The starting design is a 70-residue minibinder containing four β-strands, and modelling gives it no settled position on its target, a STAS/SEC14 domain-containing protein from Bacteroidota.

Target sequence: MLQLLEFTSDNIIATKADSQLKAGDYEKLHPIIHNILTKGKKVRWYLEIASFEQWSDDQFLQCISHSDDFEKICCVGANEDDKRIISLLQPFKNAQIRFYSIENKGNAMAWIKDT

Starting binder: QSLPPSERLNFLNVPLSPEDRRLIERYHRRHLDRYEIYIIDDIVYVFDGPDQAYYIPLDEFLARVRADAQ

Predicted structure:
Amino acid sequence: MLQLLEFTSDNIIATKADSQLKAGDYEKLHPIIHNILTKGKKVRWYLEIASFEQWSDDQFLQCISHSDDFEKICCVGANEDDKRIISLLQPFKNAQIRFYSIENKGNAMAWIKDT
Amino acid sequence: QSLPPSERLNFLNVPLSPEDRRLIERYHRRHLDRYEIYIIDDIVYVFDGPDQAYYIPLDEFLARVRADAQ
């Protein structure tokens, strides 16, 4: 499940992944992404990983769209050596990508907001 | 669908008066109770499952909500 977090605002989409991710979870972001793009902005994605039980659903990866329109992505609570995270983030070729431990999520929030 | 009604309506970074928030909660319960709704900044996003969504400006949505309360 991909939950929208309260500091989602402007061009920042803040999400938390806990348990299984499904195709519909990313598709929920589509109208939010679309609205950001209609305002002439690029997307910034804060992705907090709370649980990693069943991440590798290939159907979820197939739903990724607008990946070239992301400019900053931070993963919080995931290791940059995790092949599932690497596979998820691979389509986002134009984004700066950073990884933070869960203890450092405040730094991640500051970075995703920074110009 | 599996979420309780109070979790199907989400306010994210929205400066609403307590009265407008109450009216939106009533409107959701009366007319949109099966839909998952996110109100983010100045936009209302309405979801009927993962594949069906639309969005409208918050001021337009509030006009409907206030008219319904009359």

All structures and outcomes here are computed predictions rather than experimental measurements. Each design makes substitutions in the baseline, meaning the best binder so far.

## Design 1: Y38Q/D42E

Binder Y38 lies in the second strand and D42 in a loop, neither with a reliable partner on the target. With Y38Q/D42E applied, predicted binding is reduced. Trading an aromatic ring for an amide and lengthening an acid leaves the binder without a settled position, so contacts cannot explain the drop. The starting design remains the baseline.

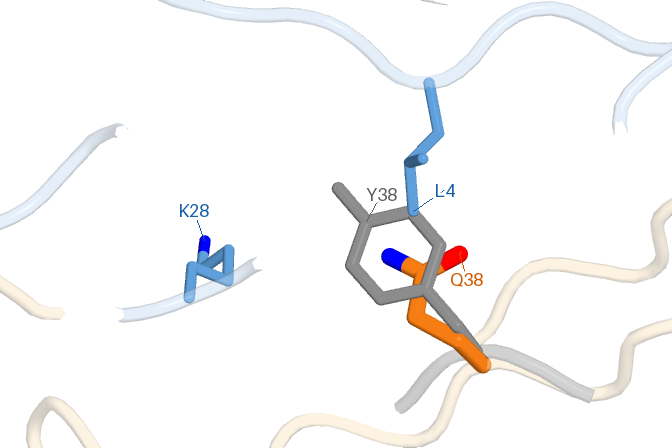
Y38Q near target L4 and K28, with the old side chain in gray, the new one in orange and target residues in blue. These views use one predicted model apiece and draw its polar contacts as dashes; the text goes by what most predictions agree on, which may be fewer bonds.

## Design 2: I40W/A53L

Binder I40 and A53, in the second and fourth strands, have no dependable contacts either. With I40W/A53L, the modelled complex seems more loosely bound. The extra hydrophobic bulk may be hard to accommodate, but placement is too uncertain to tell. Both substitutions are dropped.

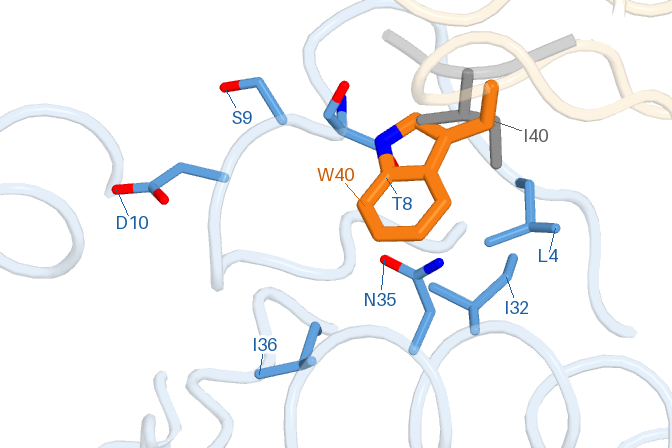
I40W among target L4, T8, S9, D10, I32, N35 and I36.

## Design 3: P50Y

Let's talk about P50Y, which swaps a rigid loop proline with no established partner for a large aromatic residue. It leaves predicted binding about the same. The new ring does not settle the binder onto the target, and the baseline stays.

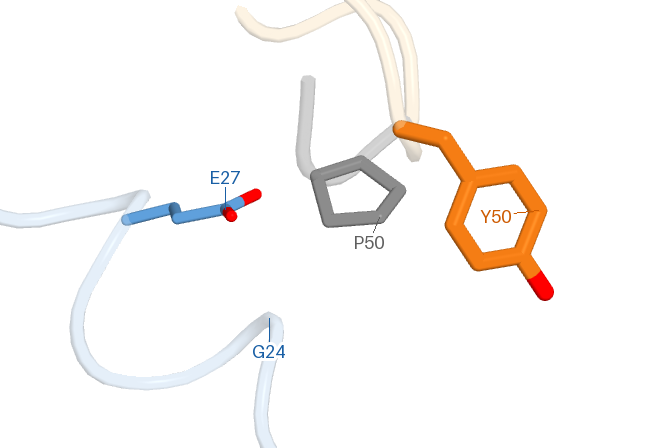
P50Y beside target G24 and E27.

## Design 4: Y45F/Y55G

Y45F removes a hydroxyl from the binder's third strand and Y55G a whole side chain from its fourth; neither tyrosine has contacts we can trust. Benchmarked against the baseline, this variant ranks about equally for predicted binding and is not kept. Its placement is still unresolved, so the tie says little about what these residues could do in a formed interface.

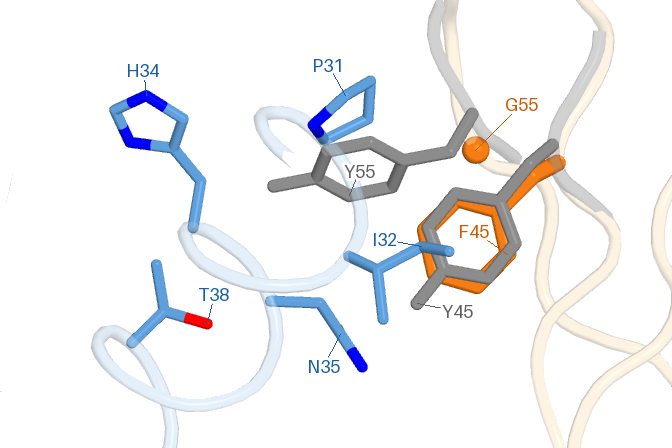
Y45F/Y55G with target P31, I32, H34, N35 and T38.

## Design 5: N13Y/D41N

Binder N13 and D41 are loop residues without defined partners. Carrying N13Y/D41N, the binder is predicted to interact more weakly than the baseline does. Adding a ring and removing a negative charge yields no clear binding mode, and neither substitution can be singled out. Both are discarded.

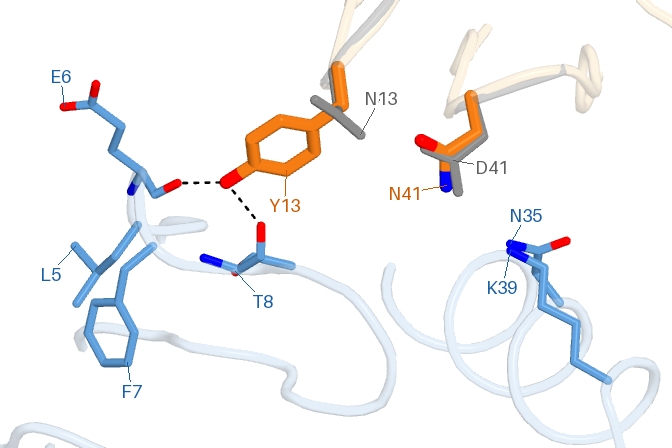
N13Y/D41N near target L5, E6, F7, T8, N35 and K39, with the old binder overlaid on the new pose.

## Design 6: D41H

The same loop aspartate, still without an assigned contact, now changes alone. With D41H applied, binding is expected to be reduced. Both designs that remove this acid have fallen behind, hinting that it is useful, though there is no reliable interface to show why. The binder keeps D41.

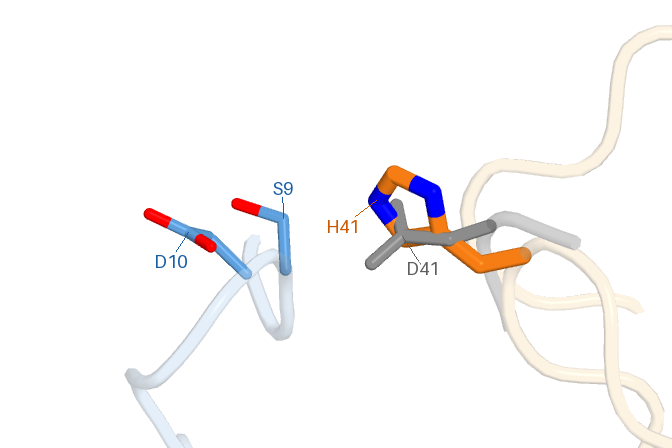
D41H next to target S9 and D10.

## Design 7: S2A/P50D

Binder S2, near the N-terminus, and P50 both sit in loops with no known target neighbors. With S2A/P50D, the computed complex seems about as tightly bound as before. Losing a hydroxyl and gaining an acid still leaves the binder without a definite site, and the baseline is unchanged.

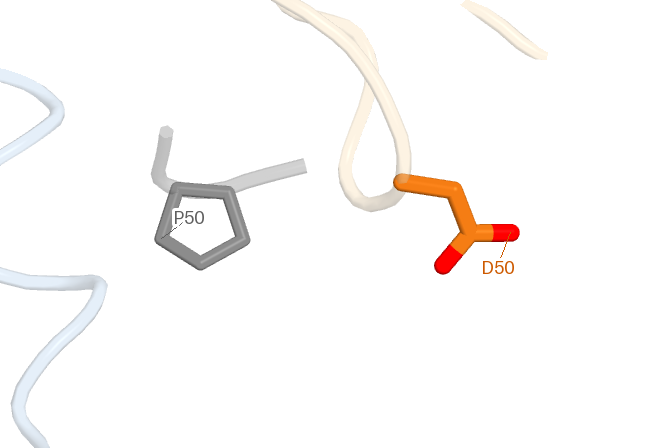
P50D with the old binder overlaid on the new pose and no target residue close enough to draw.

## Design 8: N10R/L12F

Consider N10R/L12F, which puts a long, positive side chain and an aromatic ring in the first strand, where the old residues have no dependable contacts. It greatly helps predicted binding and becomes the new baseline.

The binder now takes a defined position. Its F12 rests against target L4, L5, E6 and T8, where a strand runs into a loop, while its R10 finds no lasting partner. A broad, flat ring plausibly covers this stretch better than a branched leucine. The contacts thus point toward F12, although the two substitutions are not tested apart.

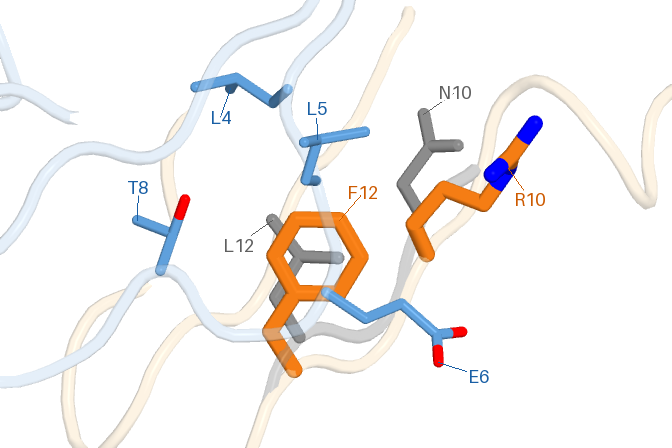
N10R/L12F with target L4, L5, E6 and T8.

## Design 9: F12Y

F12Y adds a hydroxyl to the ring that lies against target L4, L5, E6 and T8. Compared with the baseline, the variant ranks lower for predicted binding. The tyrosine gains a hydrogen bond to the backbone of target L4 and still meets L4, L5 and E6, but loses T8. The new bond may not repay the lost packing and the cost of taking a hydroxyl out of water. Binder F12 stays.

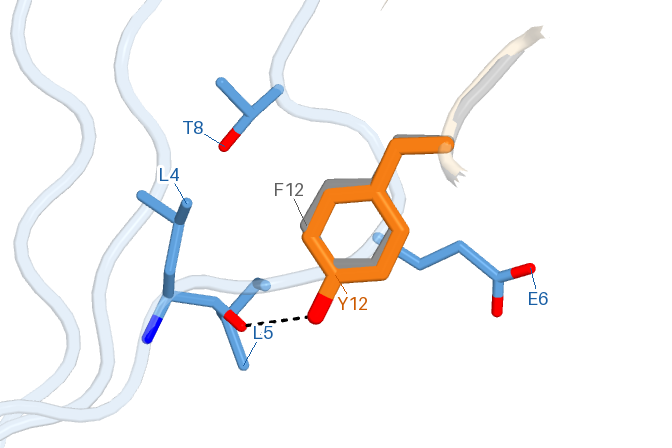
F12Y against target L4, L5, E6 and T8.

## Design 10: N13H/P50D/D51K/Q52S

In the binder's loops, N13 hydrogen-bonds to target S9 and P50 leans on target G24. In its fourth strand, D51 grazes target E27 and Q52 has no consistent contact. Carrying N13H/P50D/D51K/Q52S, the binder forms a stronger predicted interaction, and all four substitutions join the baseline.

Binder H13 hydrogen-bonds to the backbone of target E6 and T8 while resting against S9. Binder D50 only brushes target G24, and K51 and S52 make no regular contact. Histidine can both donate and accept hydrogen bonds, which suits an exposed loop backbone, so it is the likeliest contributor, though its effect is not isolated.

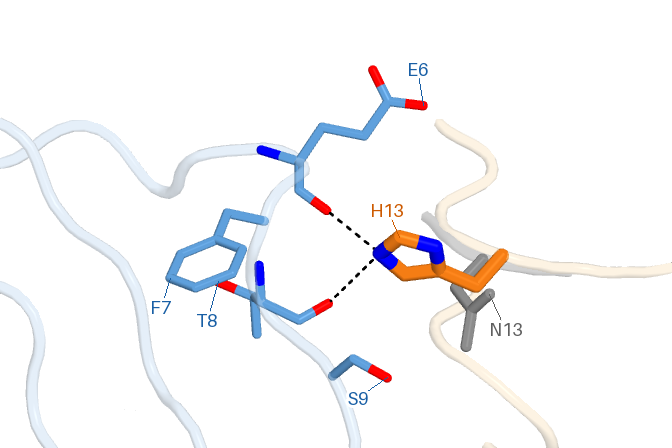
N13H alongside target E6, F7, T8 and S9.

## Design 11: E36Y/D42E/Y45N/Y55F

Binder E36, in the second strand, and D42 form salt bridges with target K28 and K39, respectively. Binder Y45 lies against target P31, I32 and N35, hydrogen-bonding to N35, and binder Y55 meets target P31, H34 and N35, hydrogen-bonding to H34. With E36Y/D42E/Y45N/Y55F applied, predicted binding is sharply reduced.

The binder loses its defined position, and the baseline stands. All four residues face the target's helical surface, so removing a charge, a ring and a hydroxyl there probably undoes several supports at once.

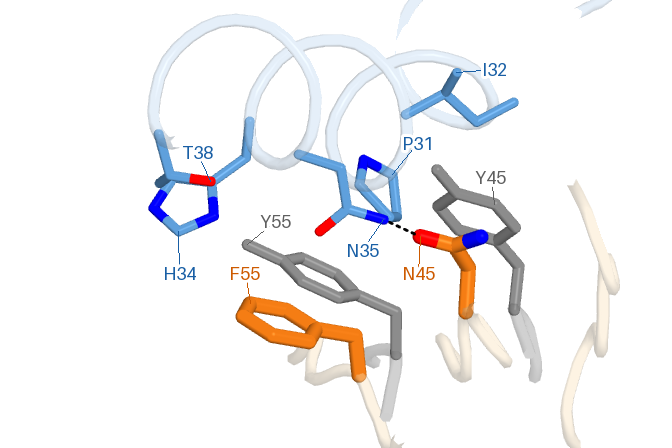
Y45N/Y55F near target P31, I32, H34, N35 and T38.

## Design 12: R10N/F12L/I43G/V46L

Binder R10 skims target Q3, and F12 covers target L4, L5, E6 and T8. In the binder's third strand, I43 touches target N35 while V46 has no regular partner. With R10N/F12L/I43G/V46L, the modelled complex seems far more loosely bound.

No clear placement survives, and the design is set aside. Reversing the pair that first settled the binder is a likely cause, but the flexible glycine and the larger leucine could also disturb the third strand.

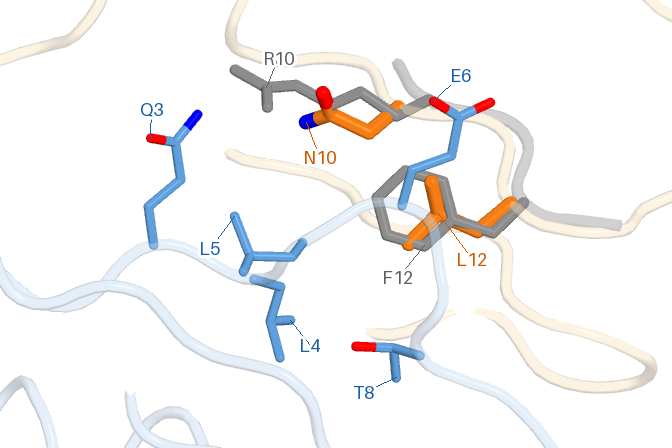
R10N/F12L with target Q3, L4, L5, E6 and T8.

## Design 13: F12L/H13N/Y45F/D50P

Now take F12L/H13N/Y45F/D50P. Binder F12 and H13 hold the target stretch from L4 to S9, Y45 meets target P31, I32 and N35, and D50 just reaches target G24. The combination badly hurts predicted binding and is not kept.

Placement becomes uncertain even with binder R10 present, so that arginine is not enough here. Losing the neighboring phenylalanine and histidine plausibly releases the target loop, while Y45F removes the hydroxyl available to bond with target N35.

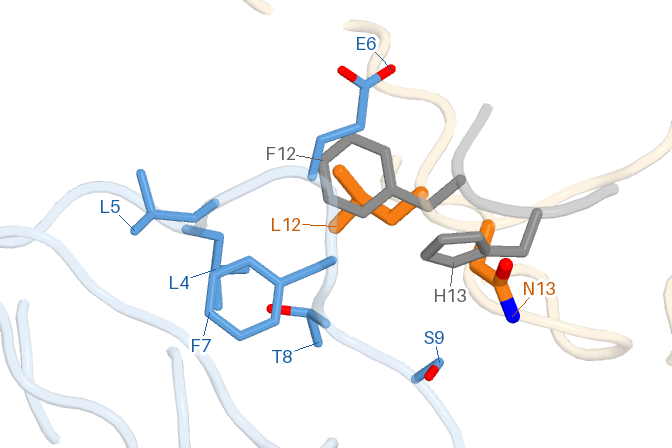
F12L/H13N along target L4, L5, E6, F7, T8 and S9.

## Design 14: I56G

I56G strips the side chain from a fourth-strand residue that has no sustained contact with the target. Set against the baseline, the variant ranks higher for predicted binding and replaces it.

The glycine makes no lasting contact either, but other residues adjust. Binder S52 now meets target P31, while binder Y45 and Y55 stop packing against target N35. Added flexibility may let the strand sit more comfortably, although the contacts alone do not explain the gain.

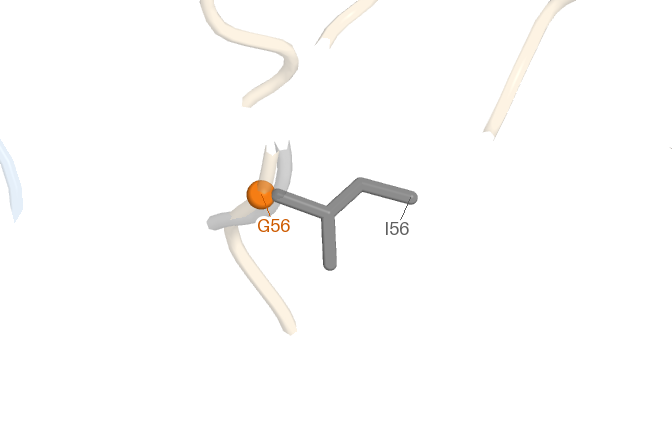
I56G, with no target residue near enough to be shown.

## Design 15: Y55P

Next door, binder Y55 rests its ring on target P31. Carrying Y55P, the binder is expected to form a weaker interaction than the baseline. The proline makes only glancing contact with P31. It also lacks the backbone NH used in strand pairing, so lost packing and a distorted strand are both plausible causes. The tyrosine is retained.

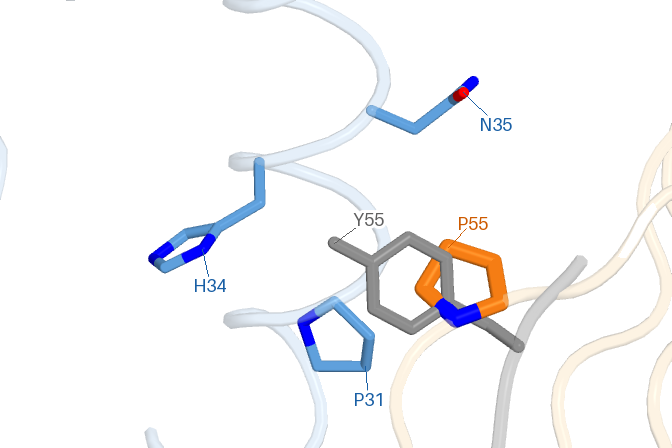
Y55P beside target P31, H34 and N35.

## Design 16: F12M/Y38Q/D41E/D50Q

Binder F12 covers target L4, L5, E6 and T8, with Y38 also leaning on L4. Binder D41 touches target S9 and hydrogen-bonds to it and to the backbone of target D10, while binder D50 sits against target G24. With F12M/Y38Q/D41E/D50Q applied, computed binding falls steeply, so the baseline holds.

The methionine reaches only target L4 and E6, binder Q38 scarcely meets L4, and binder E41 loses the hydrogen bond to S9. Binder Q50 keeps the G24 contact, and R10 gains a hydrogen bond to the L4 backbone. That bond apparently cannot offset thinner aromatic packing and a less well-fitted acid.

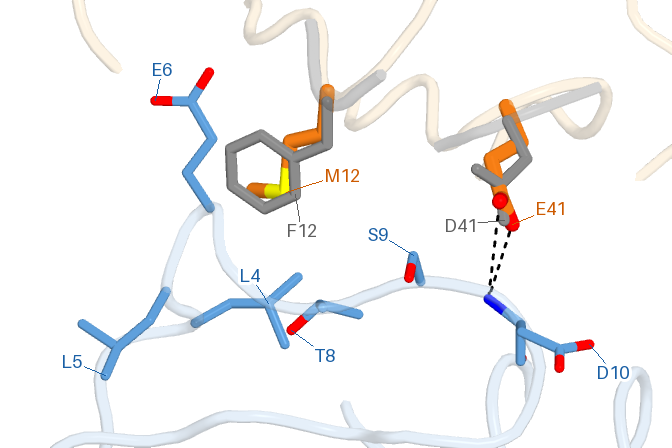
F12M/D41E with target L4, L5, E6, T8, S9 and D10.

## Design 17: H13N/D42E/I43G/Y55F

Binder H13 bonds to the backbone of target E6 and T8, D42 pairs with target K39, I43 touches target N35, and Y55 lies on target P31. With H13N/D42E/I43G/Y55F, the predicted complex seems much more loosely bound, and the design is dropped.

Binder N13 bonds to target S9 instead of those backbone groups. Binder E42 preserves the salt bridge, but G43 and F55 have no stable contact and D50 no longer packs against target G24. New contacts appear from binder I40, Y45 and S52 to target I32, N35 and the E27 backbone, respectively. The binder probably shifts to a poorer fit, with no single substitution clearly responsible.

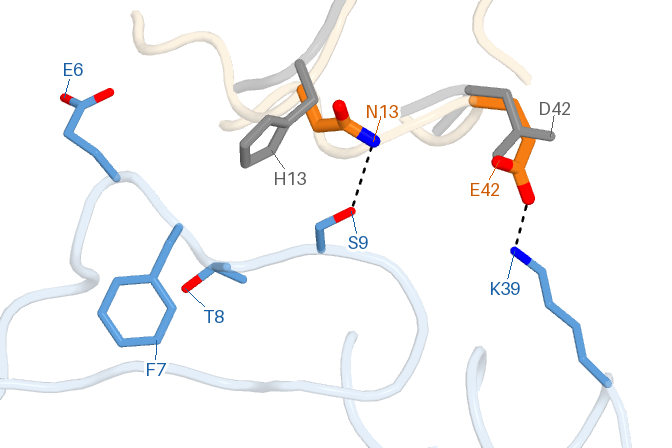
H13N/D42E with target E6, F7, T8, S9 and K39.

## The final design

The overall best is design 14, which carries N10R/L12F/N13H/P50D/D51K/Q52S/I56G. It ranks far above the start for predicted binding, and its interface is modelled with confidence.

Final binder: QSLPPSERLRFFHVPLSPEDRRLIERYHRRHLDRYEIYIIDDIVYVFDGDKSAYYGPLDEFLARVRADAQ

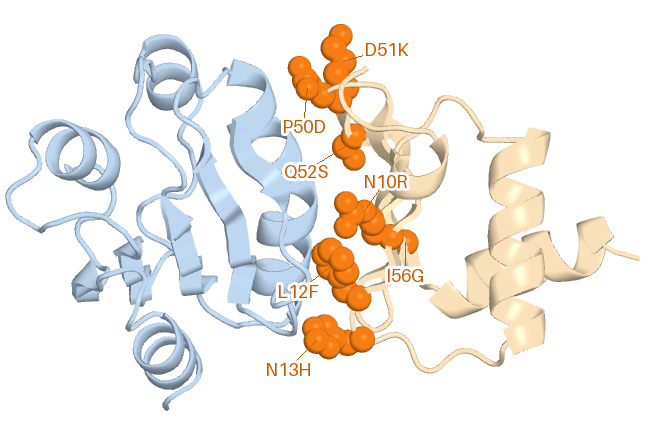
The final complex, with the target in pale blue, the binder in pale orange and side chains that differ from the start as orange spheres.

## What this target wants

The predictions favor a binder that holds two surfaces together. Along the target's strand and loop from L4 to D10, they favor phenylalanine at binder position 12 for broad packing, histidine at 13 for backbone hydrogen bonds, and a short acid at 41 for target S9 and D10. Binder Y38 and I40 add packing against target L4 and T8.

On the helical surface, the favored design pairs acids at binder positions 36 and 42 with target K28 and K39. Binder Y45, F47 and Y55 gather their rings around target P31, joined by the small S52, while I43 and the Y45 hydroxyl engage target N35 and D50 meets target G24. Glycine is preferred to isoleucine at binder position 56, apparently for indirect reasons.

Single substitutions argue against tyrosine at 12, proline at 55 and, in the starting binder, histidine at 41. Evidence from combined substitutions is less specific, but the predictions consistently disfavor trimming several interface side chains at once, even when a new hydrogen bond appears elsewhere.